The binder covers a mostly helical surface of a response regulator from Actinomycetota, where a hydrophobic patch lies among acidic side chains, arginines and neighboring loops. The binder is a nanobody (VHH), and all three of its CDR loops reach this surface. Every structure and outcome described here is a computed prediction, not a laboratory measurement.

Target sequence: MNVLVADDDEDIRFVVSALLSRRGWSVTTTTSGEETIATLREASFDVLVLDQNMPPGSGLEVADDLRGRGDQTPIVLFTGFSATLDRARTESAGVVVMEKTDVTSLADEVAALGGV

Starting nanobody: EVQLQASGGGLVQAGGSLRLSCAASGRDAVTQNMAWFRQAPGKEREFVTAIKMYRGDTSYTDSVKGRFTISRDNAKNTVYLEMNSLKPEDTAVYYCATRLNLLGGLSPPPEDYDYWGQGTQVTVSS

The two are predicted to dock like this:
């Protein structure tokens, strides 16, 4: 399984990458919404794990770009502030929202979304 | 689920040294930071030191600064505590701990930690 992890925090990228790699998955990292959009135009992934606030750009902007192109790749929006997210917006983008305050279920959710 | 195994405690004379280790295991046993706490008989558990696993930033309580050194080995998911110039006041059960919340700093209170090792006894005789 190939997973993209997008987050502007080095420590979070490290921890999430290590967590997912222990499952034997290939992990690619990006640091911003713009970098992620550029990467997704050149490569495909089985699941995306996206931070919301990663300037320049955001996780939901990445999701909107994909969905606007007809790409239905599963997305986990991995955020520290889910309470501030517009629920209509996240539902229409087809993302699963998960909290950075509890990392224990992230790998299992990624596995479920990727069909493993 | 994260399991923590602390080891390396023992009996040592004042002025001596010990090296503790704490290994994290389990399928999802990767954490942003690891901490050491200690608890002397009849006292509350107190923060000793912590390290960020990626960048290696550290924090120490004042009473151990300059005597204790925390380090990590990311390949083994393990942290070490080098304890030098030990004093009788350092006598305690030493616990390693980690937390699930990725948003915190290095020295949150003990209730913010989600996984704890069983502890290892350090006894410093005069």
């Amino acid at each position: 399984m190939n997973v993209l992890v997008a987050d502007d925090d080095e420590d979070i990228r490290f921890v999430v990458s290590a967590l997912l790699s222990r499952r034997g998955w290939s992990v690619t990292t990006t640091t911003s919404g713009e970098e992620t959009i550029a990467t997704l135009r050149e490569a495909s992934f089985d699941v995306l794990v996206l931070d919301q606030n990663m300037p320049p750009g955001s996780g939901l902007e990445v999701a909107d770009d994909l969905r606007g192109r007809g790409d239905q790749t599963p997305i986990v929006l991995f955020t520290g502030f889910s309470a501030t997210l517009d629920r209509a917006r996240t539902e229409s983008a087809g993302v699963v929202v998960m909290e950075k305050t509890d990392v224990t279920s992230l790998a299992d959710e990624v596995a479920a979304l990727g069909g493993v | 689920e994260v399991q923590l195994q602390a080891s390396g405690g023992g009996l040592v004379q004042a002025g001596g040294s010990l090296r503790l280790s704490c290994a994290a295991s389990g399928r999802d046993a990767v954490t942003q930071n690891m901490a050491w706490f200690r608890q002397a008989p009849g006292k509350e558990r107190e923060f000793v030191t912590a390290i960020k696993m990626y960048r290696g930033d550290t924090s120490y309580t004042d009473s151990v600064k300059g005597r204790f050194t925390i380090s990590r080995d990311n390949a083994k998911n393990t942290v070490y505590l080098e304890m030098n110039s030990l004093k009788p006041e350092d006598t305690a059960v030493y616990y390693c701990a980690t937390r699930l919340n990725l948003l915190g700093g290095l020295s949150p209170p003990p209730e913010d930690y989600d996984y704890w090792g069983q502890g290892t006894q350090v006894t410093v005789s005069s």

Residues are numbered sequentially along each chain, not by an antibody scheme. At the start, CDR1 lies along the target helix bearing V15, A18, L19, R22 and R23. CDR2 meets target E10, D11 and F14, while CDR3 follows target K100 to T104 and reaches I12, F78 and G80. Each mutant is built on, and compared with, the best design so far, called the template. All changes are in the binder.

The M53L mutant, altered in CDR2, is predicted to bind the target about as well as the template. Methionine and leucine both only graze target F14, which suggests that swapping these nonpolar side chains matters little. A contact between binder framework residue N74 and the same phenylalanine disappears at no evident cost. The change is not kept.

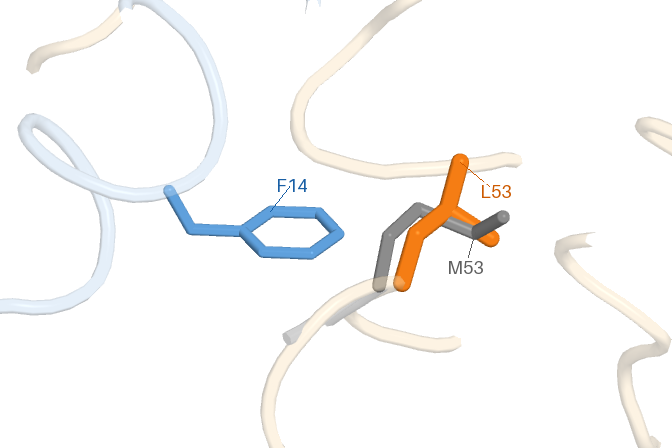
M53L beside target F14, with the old side chain in gray, the new one in orange and the target in blue. Only one of the repeated predictions is pictured each time, with dashes for its possible hydrogen bonds; the text goes by what most predictions agree on, which may be fewer bonds.

R27K, in CDR1, is expected to leave binding much as it is. The arginine forms a salt bridge with target D108 and a backbone hydrogen bond to target R22, and rests against target R23 despite their like charges. Lysine retains only the proximity to that positive charge, and binder N74 again leaves target F14. Binder A29 gains a backbone hydrogen bond to target R22, which may offset the losses. The template keeps R27.

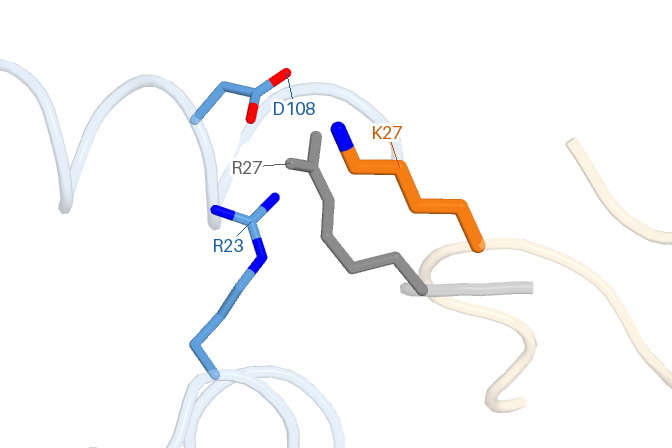
R27K with target R23 and D108.

After Y115F in CDR3, the binder likely binds as before. The tyrosine makes marginal contact with target T104, and phenylalanine, which lacks its hydroxyl, has no persistent partner. That light contact appears to contribute little, and the template is unchanged.

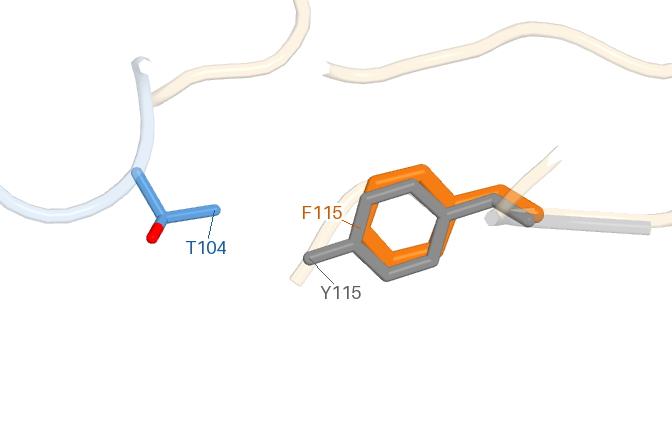
Y115F with target T104.

With R27S in CDR1 and Y115P in CDR3, the nanobody is predicted to bind far more loosely. It cannot be placed reliably on the target, so its new contacts are unknown. Serine is too short to reproduce the arginine's contacts with target R23 and D108, but lysine also loses these without penalty. Proline, replacing a tyrosine that skims target T104, may distort the base of CDR3. The effects cannot be separated, and neither change is kept.

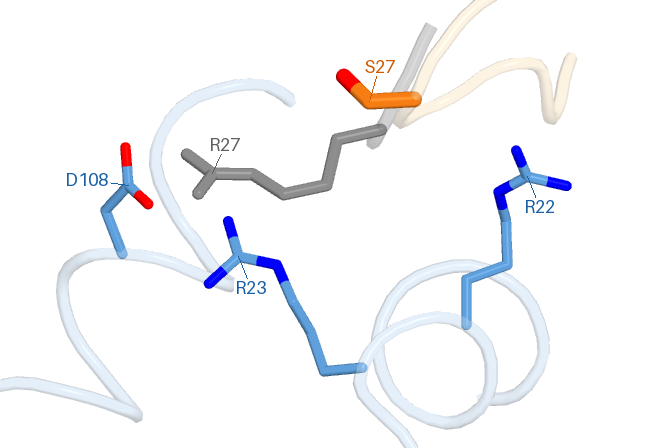
R27S with target R22, R23 and D108.

The CDR1 pair T31L and Q32N is expected to improve binding. T31 lightly touches target V15, whereas leucine brushes both F14 and V15. At binder position 32, the shorter asparagine stays against target V15 as glutamine does. Extra nonpolar surface beside this hydrophobic patch could help, but the contact differences are small and the salt bridge from binder K52 to target D11 is lost, so they do not fully explain the gain. Both changes enter the template.

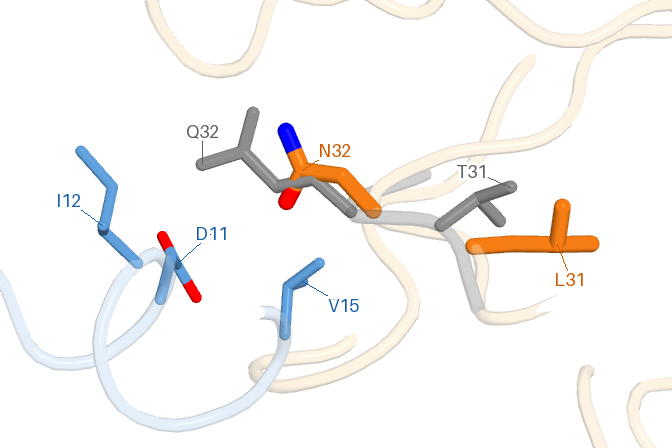
T31L and Q32N with target D11, I12 and V15.

After G26L and L31H, both in CDR1, the binder is predicted to hold the target much more weakly, and no dependable binding geometry emerges. In the template, G26 makes a backbone hydrogen bond to target R22, and L31 sits at the edge of target F14 and V15. Glycine permits backbone shapes that leucine disfavors, and histidine brings polarity to a nonpolar site. Either could be responsible, and the pair is discarded.

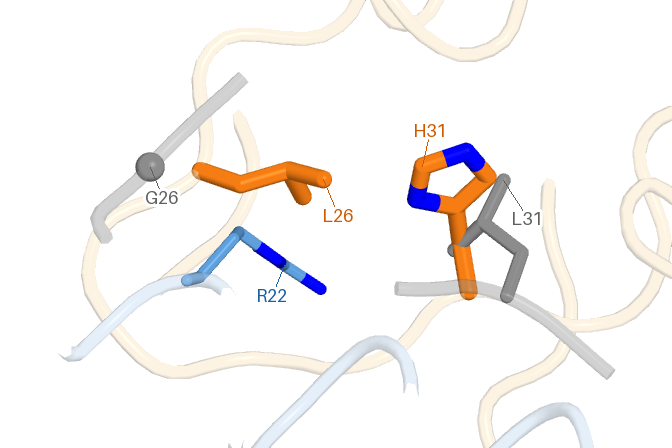
G26L and L31H with target R22.

The CDR3 mutant carrying L100N and N101W has far weaker predicted binding than the template. Binder L100 normally lies against target D102 and T104, and binder N101 against target T101, but the mutant's placement is too uncertain to assign contacts. A bulky tryptophan may not fit where CDR3 runs close to the target loop, though the loss of leucine could also matter. The template stands.

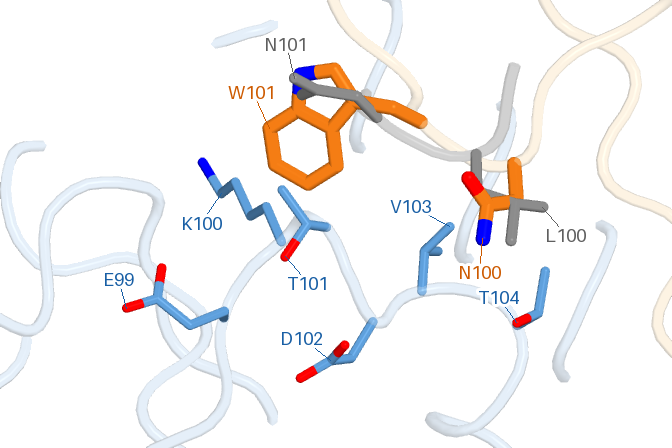
L100N and N101W with the target segment from E99 to T104.

A29S in CDR1, combined with N101E in CDR3, is expected to weaken binding greatly. In the template, A29 only grazes target R22 and N101 contacts target T101, while the mutant yields no trustworthy arrangement. Glutamate would add negative charge near target D102, making repulsion plausible, although a contribution from the serine cannot be excluded. Neither change is retained.

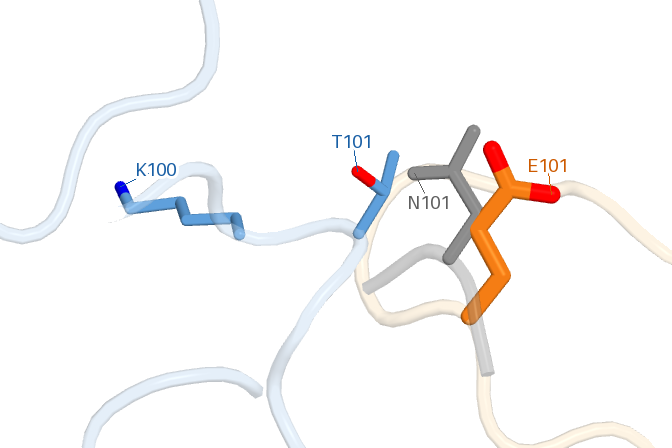
N101E with target K100 and T101.

After Y54L in CDR2 and L100K in CDR3, the modelled binder likely binds tighter. Leucine covers target E10, D11 and F14 just as the template's tyrosine does, so the aromatic ring appears dispensable. The new lysine preserves the contacts with target D102 and T104 and adds a backbone-to-backbone hydrogen bond with target V103. Its long stem can stand in for leucine while its positive tip should suit the nearby aspartate. The salt bridge from binder K52 to target D11 also returns. The gain belongs to the pair, and both are carried forward.

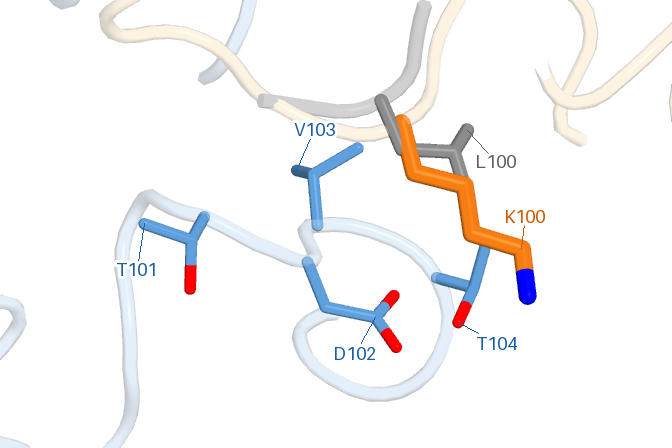
L100K with target T101, D102, V103 and T104.

With M34V in CDR1, the nanobody is predicted to bind the target more tightly. Neither methionine nor valine is in sustained contact with the target, so direct contacts do not account for the result. This position usually points into the nanobody core, and a smaller, branched side chain may adjust how CDR1 is seated. V34 joins the template.

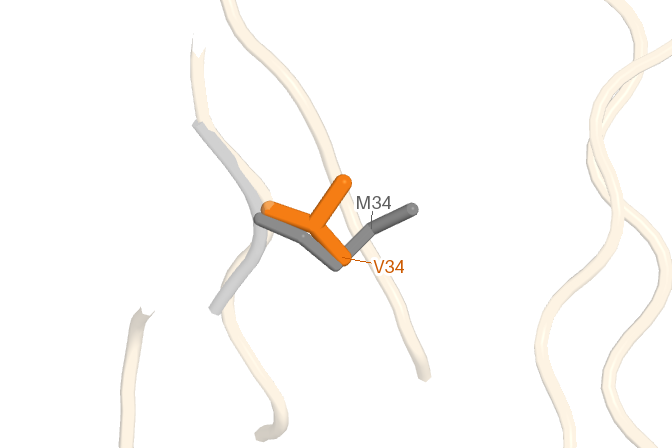
M34V, with no target residue close enough to be drawn.

K100M and L103Y, both in CDR3, are expected to weaken binding sharply. In the current template, binder K100 rests against target D102, forms a salt bridge with it and shares a backbone hydrogen bond with target V103. Uncharged methionine loses all of these and contacts target T104 instead. Binder L103 lies against target K100, and tyrosine keeps that contact while also reaching target G80. Elsewhere, binder V30 parts from target R22. Lost charge pairing and added bulk may both contribute, and the mutant is set aside.

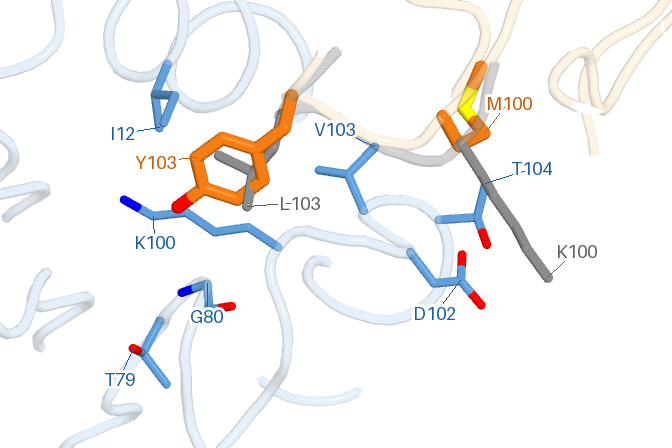
K100M and L103Y with target residues including G80, K100, D102, V103 and T104.

After V30S in CDR1 and K100H in CDR3, computed binding is much looser. The valine nestles among target V15, A18, L19 and R22. Serine hydrogen-bonds to the backbone of target V15 but retains only the packing against L19. Histidine keeps the contact with target D102 and the backbone bond to V103, yet it is mostly neutral and forms no salt bridge. The new hydrogen bond apparently cannot repay the combined loss of nonpolar burial and charge pairing. The template is unchanged.

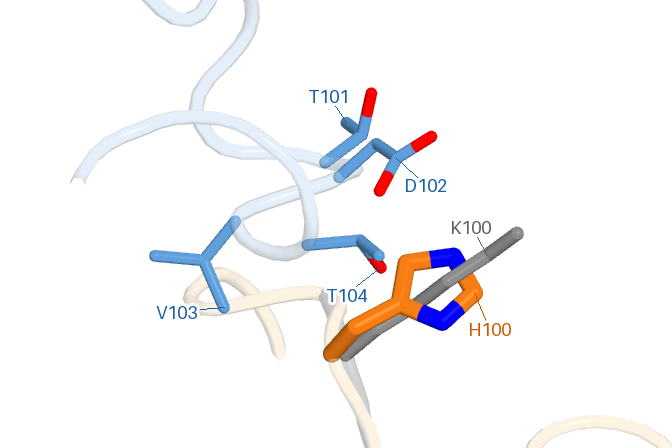
K100H with target T101, D102, V103 and T104.

The CDR3 mutant with N101K and L103V is predicted to bind far more loosely. Lysine gives up the asparagine's contact with target T101 and finds no stable replacement, while valine touches target I12 in place of the leucine's partner, target K100. The unchanged binder K100 loses its packing and salt bridge with target D102, and binder V30 loses target R22. These wider losses suggest a shift in how the loops sit. Both changes are dropped.

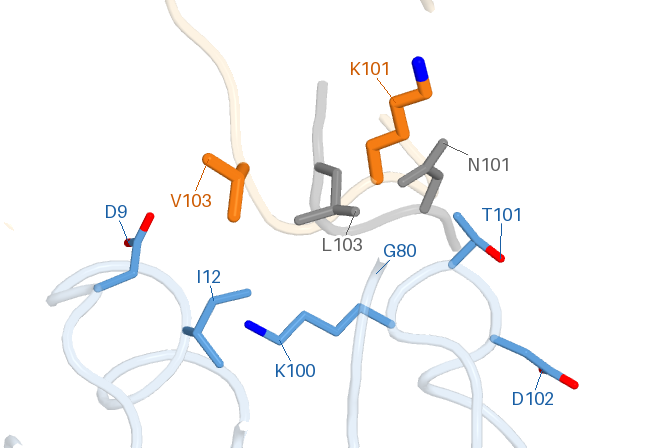
N101K and L103V with target residues including I12, K100, T101 and D102.

R27N in CDR1, together with N101P in CDR3, is expected to reduce binding severely, and the mutant has no well-defined position on the target. Asparagine lacks the charge that pairs binder R27 with target D108. Proline, replacing the asparagine beside target T101, removes a backbone NH and restricts a stretch that hydrogen-bonds to the target's main chain. That is a plausible cause, though not an isolated one, and the template stays.

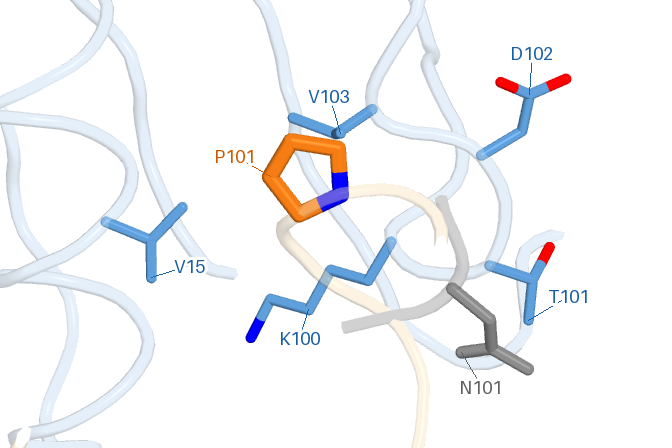
N101P, laid onto the earlier design's pose, with target V15 and K100 to V103.

After L31F in CDR1 and L103Y in CDR3, the binder is predicted to be much weaker. Phenylalanine skims target F14 and V15 as leucine does. Tyrosine keeps the contact with target K100 and adds packing and a hydrogen bond to the backbone of target G80. Binder N101 also gains a backbone hydrogen bond with target T101, while binder V30 loses target R22. These contacts do not explain so large a decline. Both L103Y mutants lose the same distant CDR1 contact, hinting that the ring displaces the binder, but neither tests it alone. The pair is not kept.

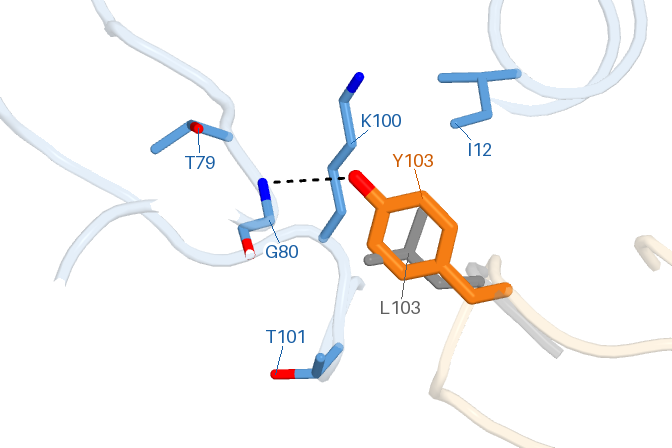
L103Y with target I12, T79, G80, K100 and T101.

With N33S in CDR1 and R55K in CDR2, the nanobody is predicted to bind more tightly. Binder position 33 has no lasting target contact before or after. Lysine preserves the arginine's salt bridge with target E10 and also lies against that residue, suggesting a closer fit with the same charge. Binder N101 gains a backbone-to-backbone hydrogen bond with target T101. An indirect effect of the serine remains possible, and both changes are adopted.

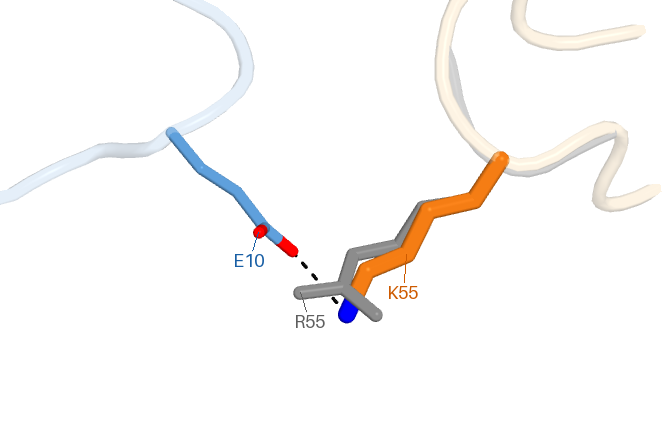
R55K with target E10.

This mutant is the best design overall. It carries T31L, Q32N, N33S, M34V, Y54L, R55K and L100K, has a confidently modelled interface, and is predicted to bind far better than the starting nanobody.

Final sequence: EVQLQASGGGLVQAGGSLRLSCAASGRDAVLNSVAWFRQAPGKEREFVTAIKMLKGDTSYTDSVKGRFTISRDNAKNTVYLEMNSLKPEDTAVYYCATRKNLLGGLSPPPEDYDYWGQGTQVTVSS

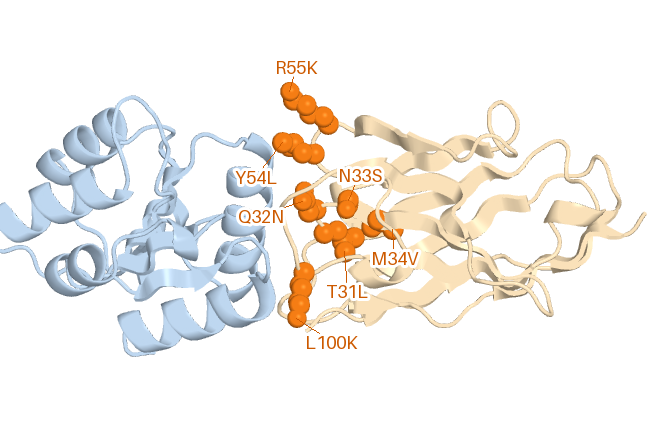
The final complex, with the target in pale blue, the binder in pale orange and side chains that differ from the start as orange spheres.

The predictions favor a binder that covers the target's hydrophobic patch with aliphatic side chains and meets the surrounding charges with opposite ones. Binder V30 sits among target V15, A18, L19 and R22, binder L54 covers target F14, and binder L102, never varied, reaches target I12, V15, F78 and V103. Around them, binder K52, K55 and K100 pair with target D11, E10 and D102, respectively, while binder R27 and D28 pair with target D108 and R23. Binder residues 100 to 102 add backbone hydrogen bonds along target K100 to V103. In CDR1, the favored combination is leucine at 31 followed by compact residues at 32 to 34, some apparently acting indirectly.

Conservative swaps at binder positions 27, 53 and 115 make little predicted difference. The predictions favor keeping binder G26, a nonpolar residue at 30, lysine at 100, asparagine at 101 and leucine at 103. They argue against bulky or charged residues at 101, tyrosine or valine at 103, and proline at 101 or 115, although each of these warnings rests on paired changes.